User: Which surface of the target does this minibinder cover? The target is an SgcJ/EcaC family oxidoreductase from Alteromonadales, possibly one domain of it.

Target sequence: MSQQEVQAKLERWASAFADLTTANICALYDDNASLWGTVSSRKRDSPELIKDYFSQIFTFEDRQVQINSSDIRIFGNVAICNGLYTLHWNKDGKTLTTSARFSIVYRKQNRGWLIVEHHSSAVPTEL

Starting binder: SEEEAEEIIDAFIDYLADAIDSIKANYKELKKKGGGNPKLAKSFMRAVGSILDNAIRLYDLLSEELEKLAQ

The two are predicted to dock like this:
């Protein structure tokens, strides 16, 4: 069932954020995926750039992500997941918390659903 | 339907298999970096904890779907 499979991939991304190594989280991205990470002004549109992004994030300690909401829409072999998550990490003894809006596009391939597009942006402050 | 229920259970079993592989990968990394280091051991247990938390969350979601099918 595509809904359940995509939900499971979102949960895998969330748990992999806490991993000791970047291997599992990077493996969730398609070779042609692009990522606009919450804490990067640079588009990461190659496996090397995505690995670089997560290598920087993984220097932070006590990393966790909480999926606050998600909405999954299936269009054949493409899935669009939108929602909110809260990123937690520790840098130099200081706890950081970032609420972010995310959009993730998955595409089903021979080995299951992989991320082809991921955009994450901090929730803006009221103007 | 019986087919939908079987698919839900299969998806959960597949998720658990992947979760076990992830735990093994984290353990291999811990051993590589010095498995006796208490700070690294704590980080490993946190990673395992995150995997377990997400598995329970998925279990809850899929259990709700099965309840709907049983009605």
């Amino acid at each position: 069932m595509s809904q359940q499979e995509v939900q499971a991939k979102l949960e895998r991304w969330a748990s992999a954020f806490a991993d000791l190594t970047t291997a599992n989280i990077c493996a969730l991205y398609d070779d042609n995926a692009s990522l606009w990470g919450t804490v990067s002004s640079r588009k990461r549109d190659s496996p090397e750039l995505i690995k670089d992004y997560f290598s920087q994030i993984f220097t932070f300690e006590d990393r966790q992500v909480q999926i606050n909401s998600s909405d999954i829409r299936i269009f054949g072999n493409v899935a669009i997941c939108n929602g909110l998550y809260t990123l937690h990490w520790n840098k130099d003894g200081k706890t950081l918390t970032t609420s972010a809006r995310f959009s993730i596009v998955y595409r089903k391939q021979n080995r299951g659903w992989l991320i082809v597009e991921h955009h994450s942006s901090a929730v803006p402050t009221e103007l | 339907s019986e087919e939908e229920a079987e698919e839900i259970i299969d998806a959960f079993i597949d998720y658990l298999a992947d979760a076990i592989d992830s735990i093994k990968a984290n353990y291999k990394e811990l051993k590589k970096k010095g498995g006796g280091n208490p700070k690294l051991a704590k980080s490993f247990m946190r990673a395992v904890g995150s995997i377990l938390d997400n598995a329970i969350r998925l279990y809850d979601l899929l259990s709700e779907e099965l309840e709907k099918l049983a009605q």

Advisor: The binder's two helices cover the target's N-terminal helix, the following loop around L20, and an acidic loop carrying E61 and D62. All structures and outcomes here are computed, and no binder has been made or measured.

User: What does N54L/L58V do?

Advisor: In the binder's second helix, N54 rests against target S15 and L58 against target A8. The variant underperforms the start in silico and is dropped. No reliable binding pose emerges; losing a polar group or shortening a hydrophobic side chain could be responsible.

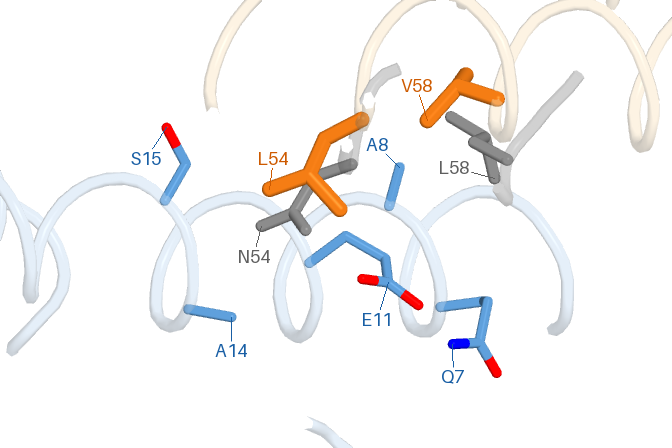
N54L/L58V near target A8 and S15, with old side chains gray, new ones orange and target residues blue. Here and below, any dashes link polar atoms that lie close in one sampled model; only those that persist from model to model count as bonds in the text.

User: And L62F?

Advisor: L62, further along that helix, lies against target Q4. This variant outperforms the start by far in silico and becomes the running best. F62 still meets Q4, while binder R46 gains contact with target Q64 and binder L58 with target Q7. The broader ring may seat the helix better.

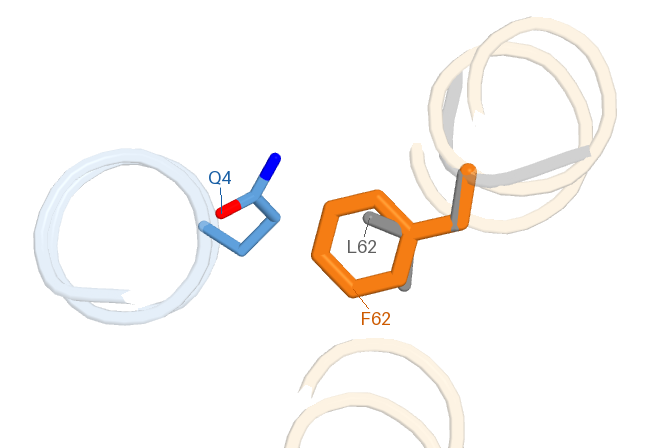
L62F beside target Q4.

User: What about adding A19H/S50N?

Advisor: A19, in the first helix, grazes target R12; S50, in the second, grazes target A14, S15 and A18. In silico, the pair heavily underperforms the running best. Its placement is uncertain, perhaps because one or both sites lack room.

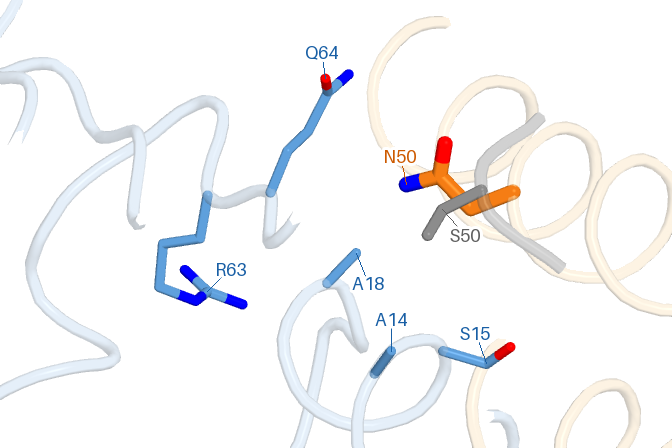
S50N near target A14, S15 and A18.

User: How does A19W/F44W fare?

Advisor: A19 only skims target R12, while second-helix F44 leans on target L20. The variant underperforms by a wide margin in silico. No dependable pose is predicted, and either bulky tryptophan might force the surfaces apart.

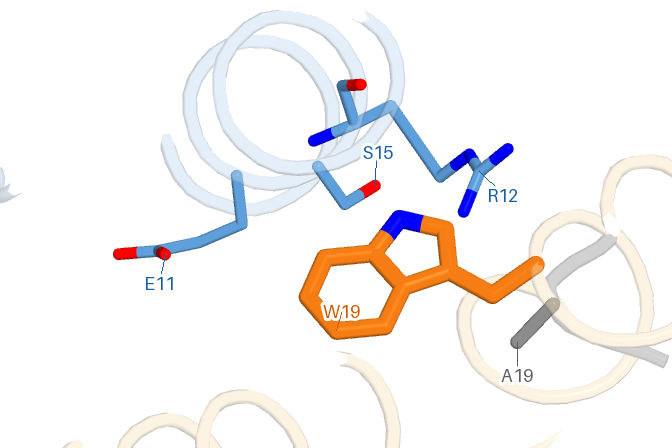
A19W laid onto the earlier design's pose, near target E11, R12 and S15.

User: And E29L/S50A?

Advisor: First-helix E29 sits against target L20 and T21, and S50 brushes the target helix. This pair also greatly underperforms in silico. A50 meets target S15, but L29 retains only L20, and hydrogen bonds vanish from binder S22 to target R12 and from binder K33 to target L20's backbone. New packing elsewhere apparently cannot replace these polar links.

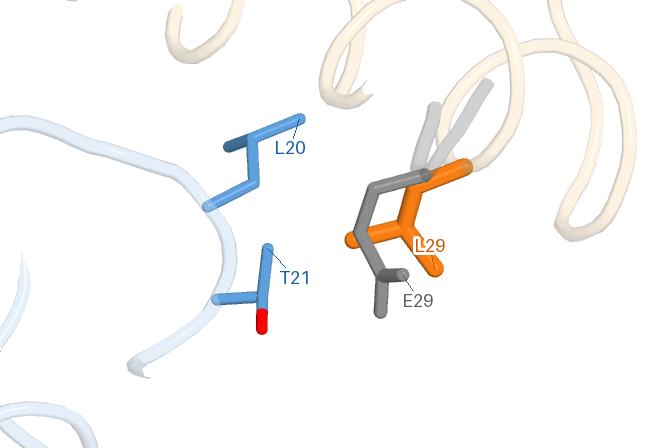
E29L beside target L20 and T21.

User: What happens with N54K/E65D?

Advisor: N54 now hydrogen-bonds to target E11's backbone besides touching S15, and E65, late in the second helix, hardly reaches target Q4. The variant strongly outperforms in silico, so both changes join L62F in the running best. K54 lies across target A14 and S15 and hydrogen-bonds to target V65's backbone, while D65 hydrogen-bonds to Q4. Binder R46 loses target Q64. Lysine's reach and aspartate's compactness may each place a polar group well, though their contributions cannot be separated.

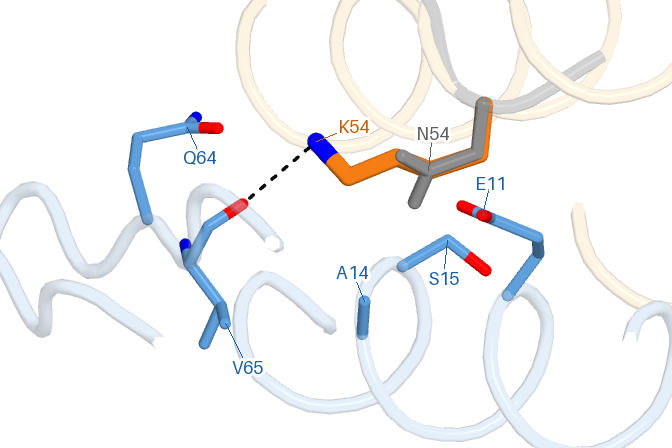
N54K among target E11, A14, S15 and V65.

User: What does K33R do?

Advisor: K33, in the first helix, hydrogen-bonds to target L20's backbone. The variant ties with the running best in silico and is not kept. R33 merely brushes L20, suggesting that this bond is dispensable.

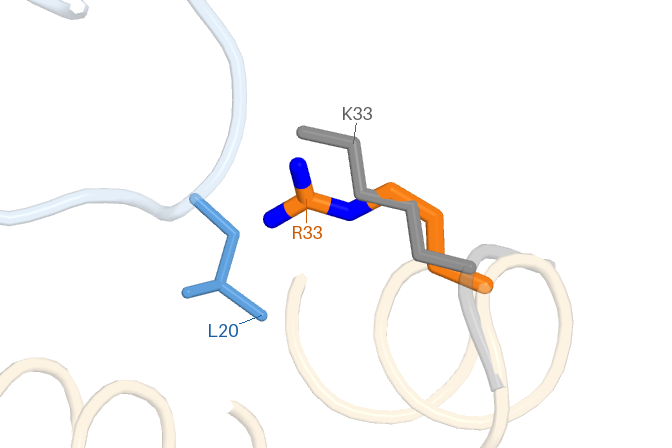
K33R beside target L20.

User: And D14E/Y15F?

Advisor: In the first helix, D14 has no steady target contact, while Y15 covers target A8, E11 and R12. Performance in silico is about level, so neither change stays. E14 remains unengaged and F15 covers the same patch, so the ring probably matters more than its hydroxyl.

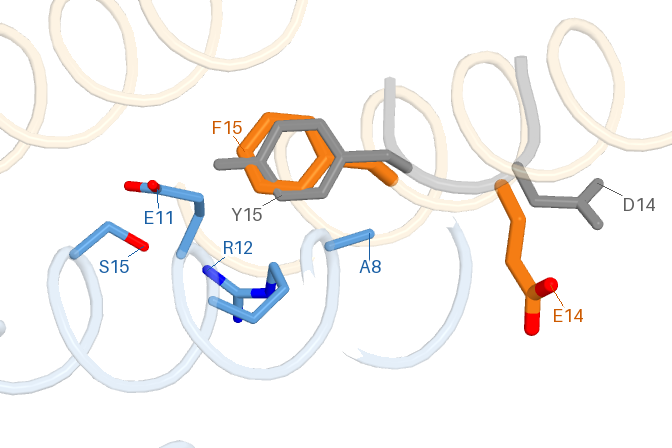
D14E/Y15F with target A8, E11 and R12.

User: How about S50A/I51Y?

Advisor: S50 lightly touches target A14, S15, A18 and Q64, and neighboring I51 skims target S15 and D19. In silico the variant roughly matches the running best, which stays. A50's backbone hydrogen-bonds to S15, and Y51 lies against S15 and D19, hydrogen-bonding to the latter. Losses elsewhere, including binder S22's bond to target N24, may offset the gains.

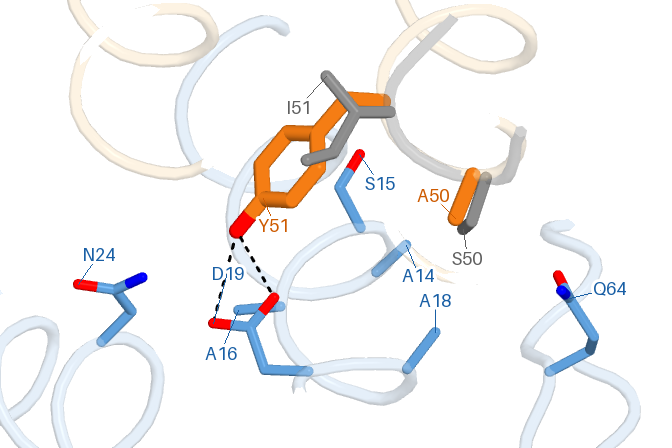
S50A/I51Y near target S15, A18 and D19.

User: What comes of E29D/D65Y?

Advisor: E29 contacts target L20 and T21, and D65 hydrogen-bonds to target Q4. The variant underperforms severely in silico. D29 bonds to T21 but leaves L20, Y65 touches Q4 without a hydrogen bond, and binder K33 loses its bond to L20. Either the shorter reach at 29 or the lost bond at 65 could be costly.

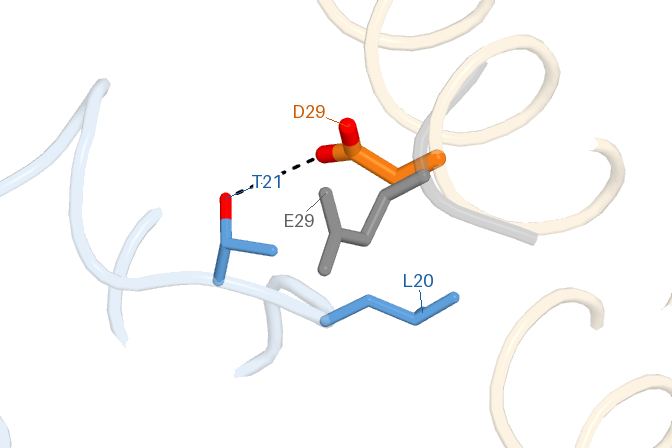
E29D beside target L20 and T21.

User: And Y15F/D18E?

Advisor: Y15 covers target A8, E11 and R12, and D18, a turn away, grazes R12. The result in silico is a draw, and neither change is carried forward. F15 keeps its patch and adds a backbone hydrogen bond to R12, while E18 forms salt bridges with target K9 and R12. Such bridges may gain little when water competes for the charges.

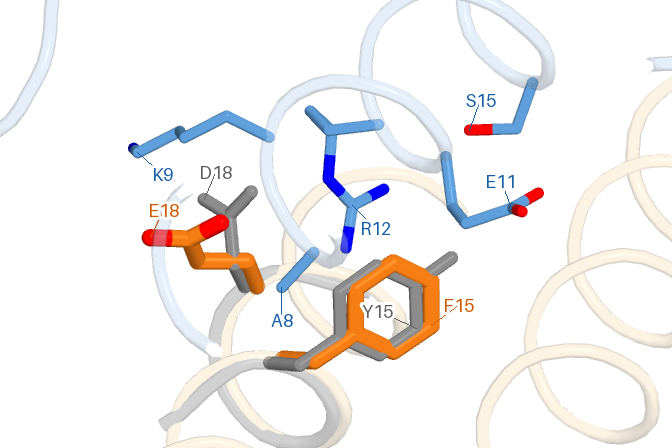
Y15F/D18E near target A8, K9, E11 and R12.

User: What about Y15W/S50T?

Advisor: Y15 occupies that same patch, with S50 loosely against the target helix and Q64. Together the changes underperform in silico. W15 keeps the patch and adds hydrogen bonds with target A8 and R12, and T50 presses on target S15 and A18. These contacts do not explain the decline.

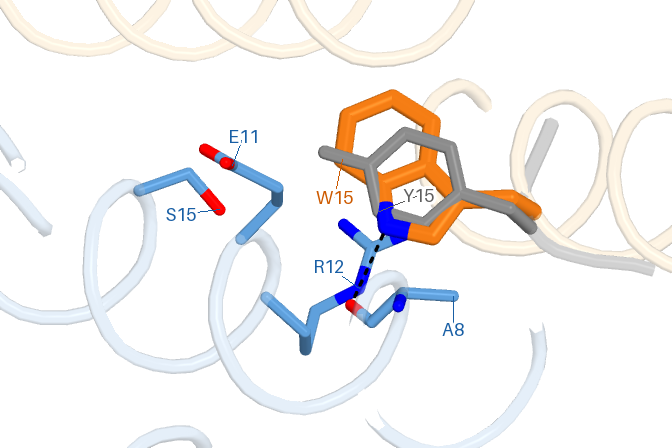
Y15W against target A8, E11 and R12.

User: How does Y15F/D65K do?

Advisor: Y15 rests on target A8, E11 and R12, and D65 bonds to target Q4. In silico, this variant underperforms. F15 preserves the packing, but K65 scarcely reaches Q4. Since other pairs tolerate F15, D65K is the likelier cause, though it is not isolated.

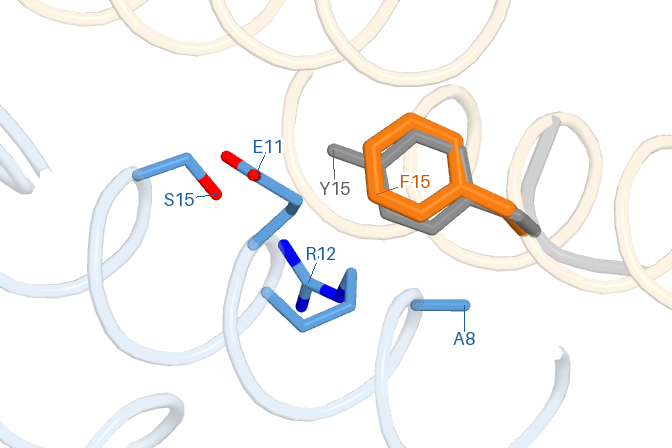
Y15F against target A8, E11 and R12.

User: And S43Q?

Advisor: S43, in the second helix, just brushes target L20. Little shifts in silico, so serine stays. Q43 only grazes target L20 and E61, probably too loosely to matter.

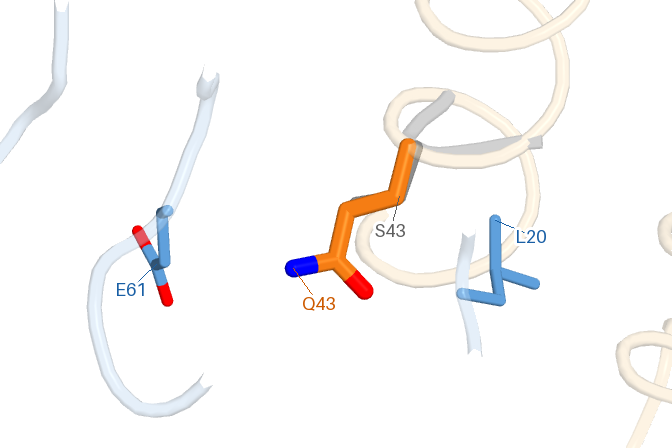
S43Q near target L20 and E61.

User: What does E29R/A47D do?

Advisor: E29 lies against target L20 and T21, and second-helix A47 skims target A18 and D19. The pair underperforms sharply in silico, and no trustworthy pose results. D47 could repel target D19, or the charge reversal at 29 could disturb the loop contact.

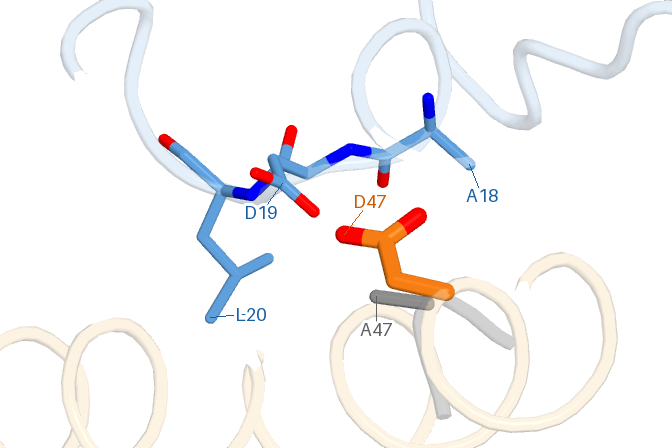
A47D laid onto the earlier design's pose, near target A18, D19 and L20.

User: And K54L/F62T?

Advisor: K54 spans target A14, S15 and V65, while F62 meets target Q4. In silico the variant underperforms by far. It has no reliable pose, plausibly because leucine's side chain cannot bond to V65 and threonine lacks the ring's broad surface.

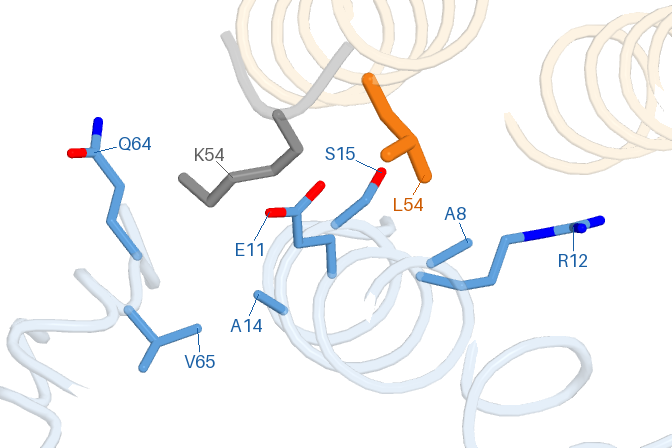
K54L among target A14, S15 and V65.

User: What about I51Y alone?

Advisor: I51 lightly touches target S15 and D19. The variant comes out about even in silico and is not adopted. Y51 again contacts both and bonds to D19, while binder S22 again loses target N24, suggesting a balanced trade. The similar result with and without S50A hints that E29L drives the E29L/S50A decline, although that pair has a different background.

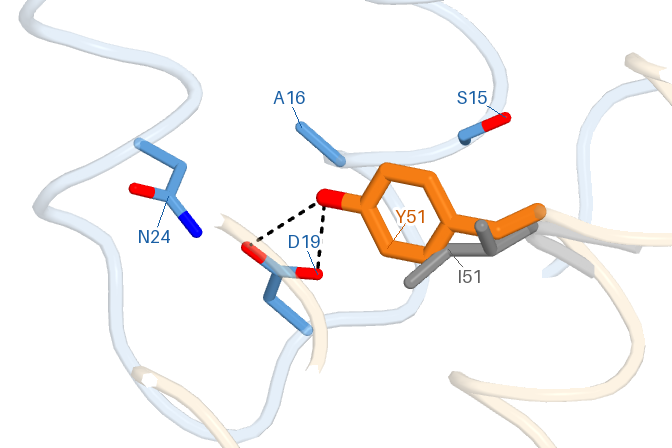
I51Y near target S15, D19 and N24.

User: How does R46E/D65E fare?

Advisor: Second-helix R46 forms a salt bridge with target D62, and D65 bonds to target Q4. The variant underperforms in silico. E65 keeps the Q4 bond and binder S50 gains one to target Q64, but E46 puts a negative charge beside D62. Repulsion is a plausible cause, although a cost from D65E remains possible.

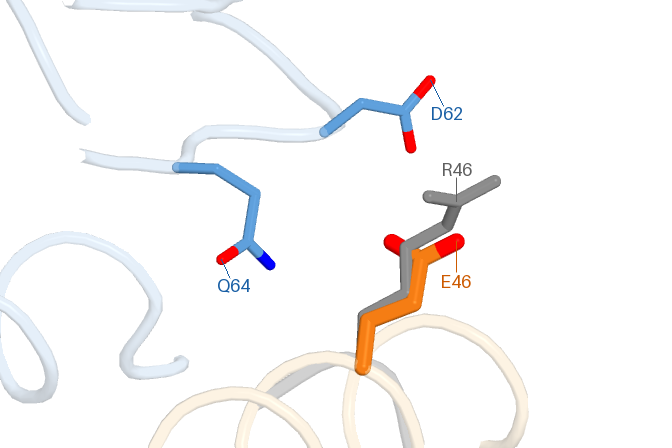
R46E near target D62 and Q64.

User: Which design is best overall?

Advisor: The one carrying N54K/L62F/E65D, which far outperforms the start in silico and has a confidently predicted interface.

Final binder: SEEEAEEIIDAFIDYLADAIDSIKANYKELKKKGGGNPKLAKSFMRAVGSILDKAIRLYDLFSEDLEKLAQ

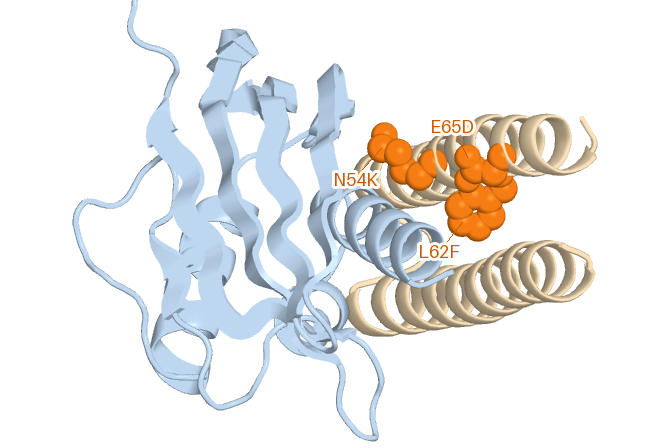
The final complex, with the target pale blue, the binder pale orange and the N54K/L62F/E65D side chains as orange spheres.

User: What does this target want from a binder?

Advisor: The predictions favor phenylalanine at binder position 62 against target Q4, the one gain traced to a single change. As a pair, they also favor lysine at 54, reaching target V65's backbone, and aspartate at 65, bonding to Q4. They support keeping tyrosine or phenylalanine at 15 over target A8, E11 and R12, glutamate at 29 against target L20 and T21, and arginine at 46 opposite target D62.

The cautions come from paired changes, so they are less certain. The predictions favor avoiding bulk at binder positions 19 and 44, tryptophan at 15, anything larger than serine at 50, leucine at 54, tyrosine or lysine at 65, and acids at 46 or 47 facing the target's aspartates. Extra contacts from positions 18 and 51 bring no clear predicted gain.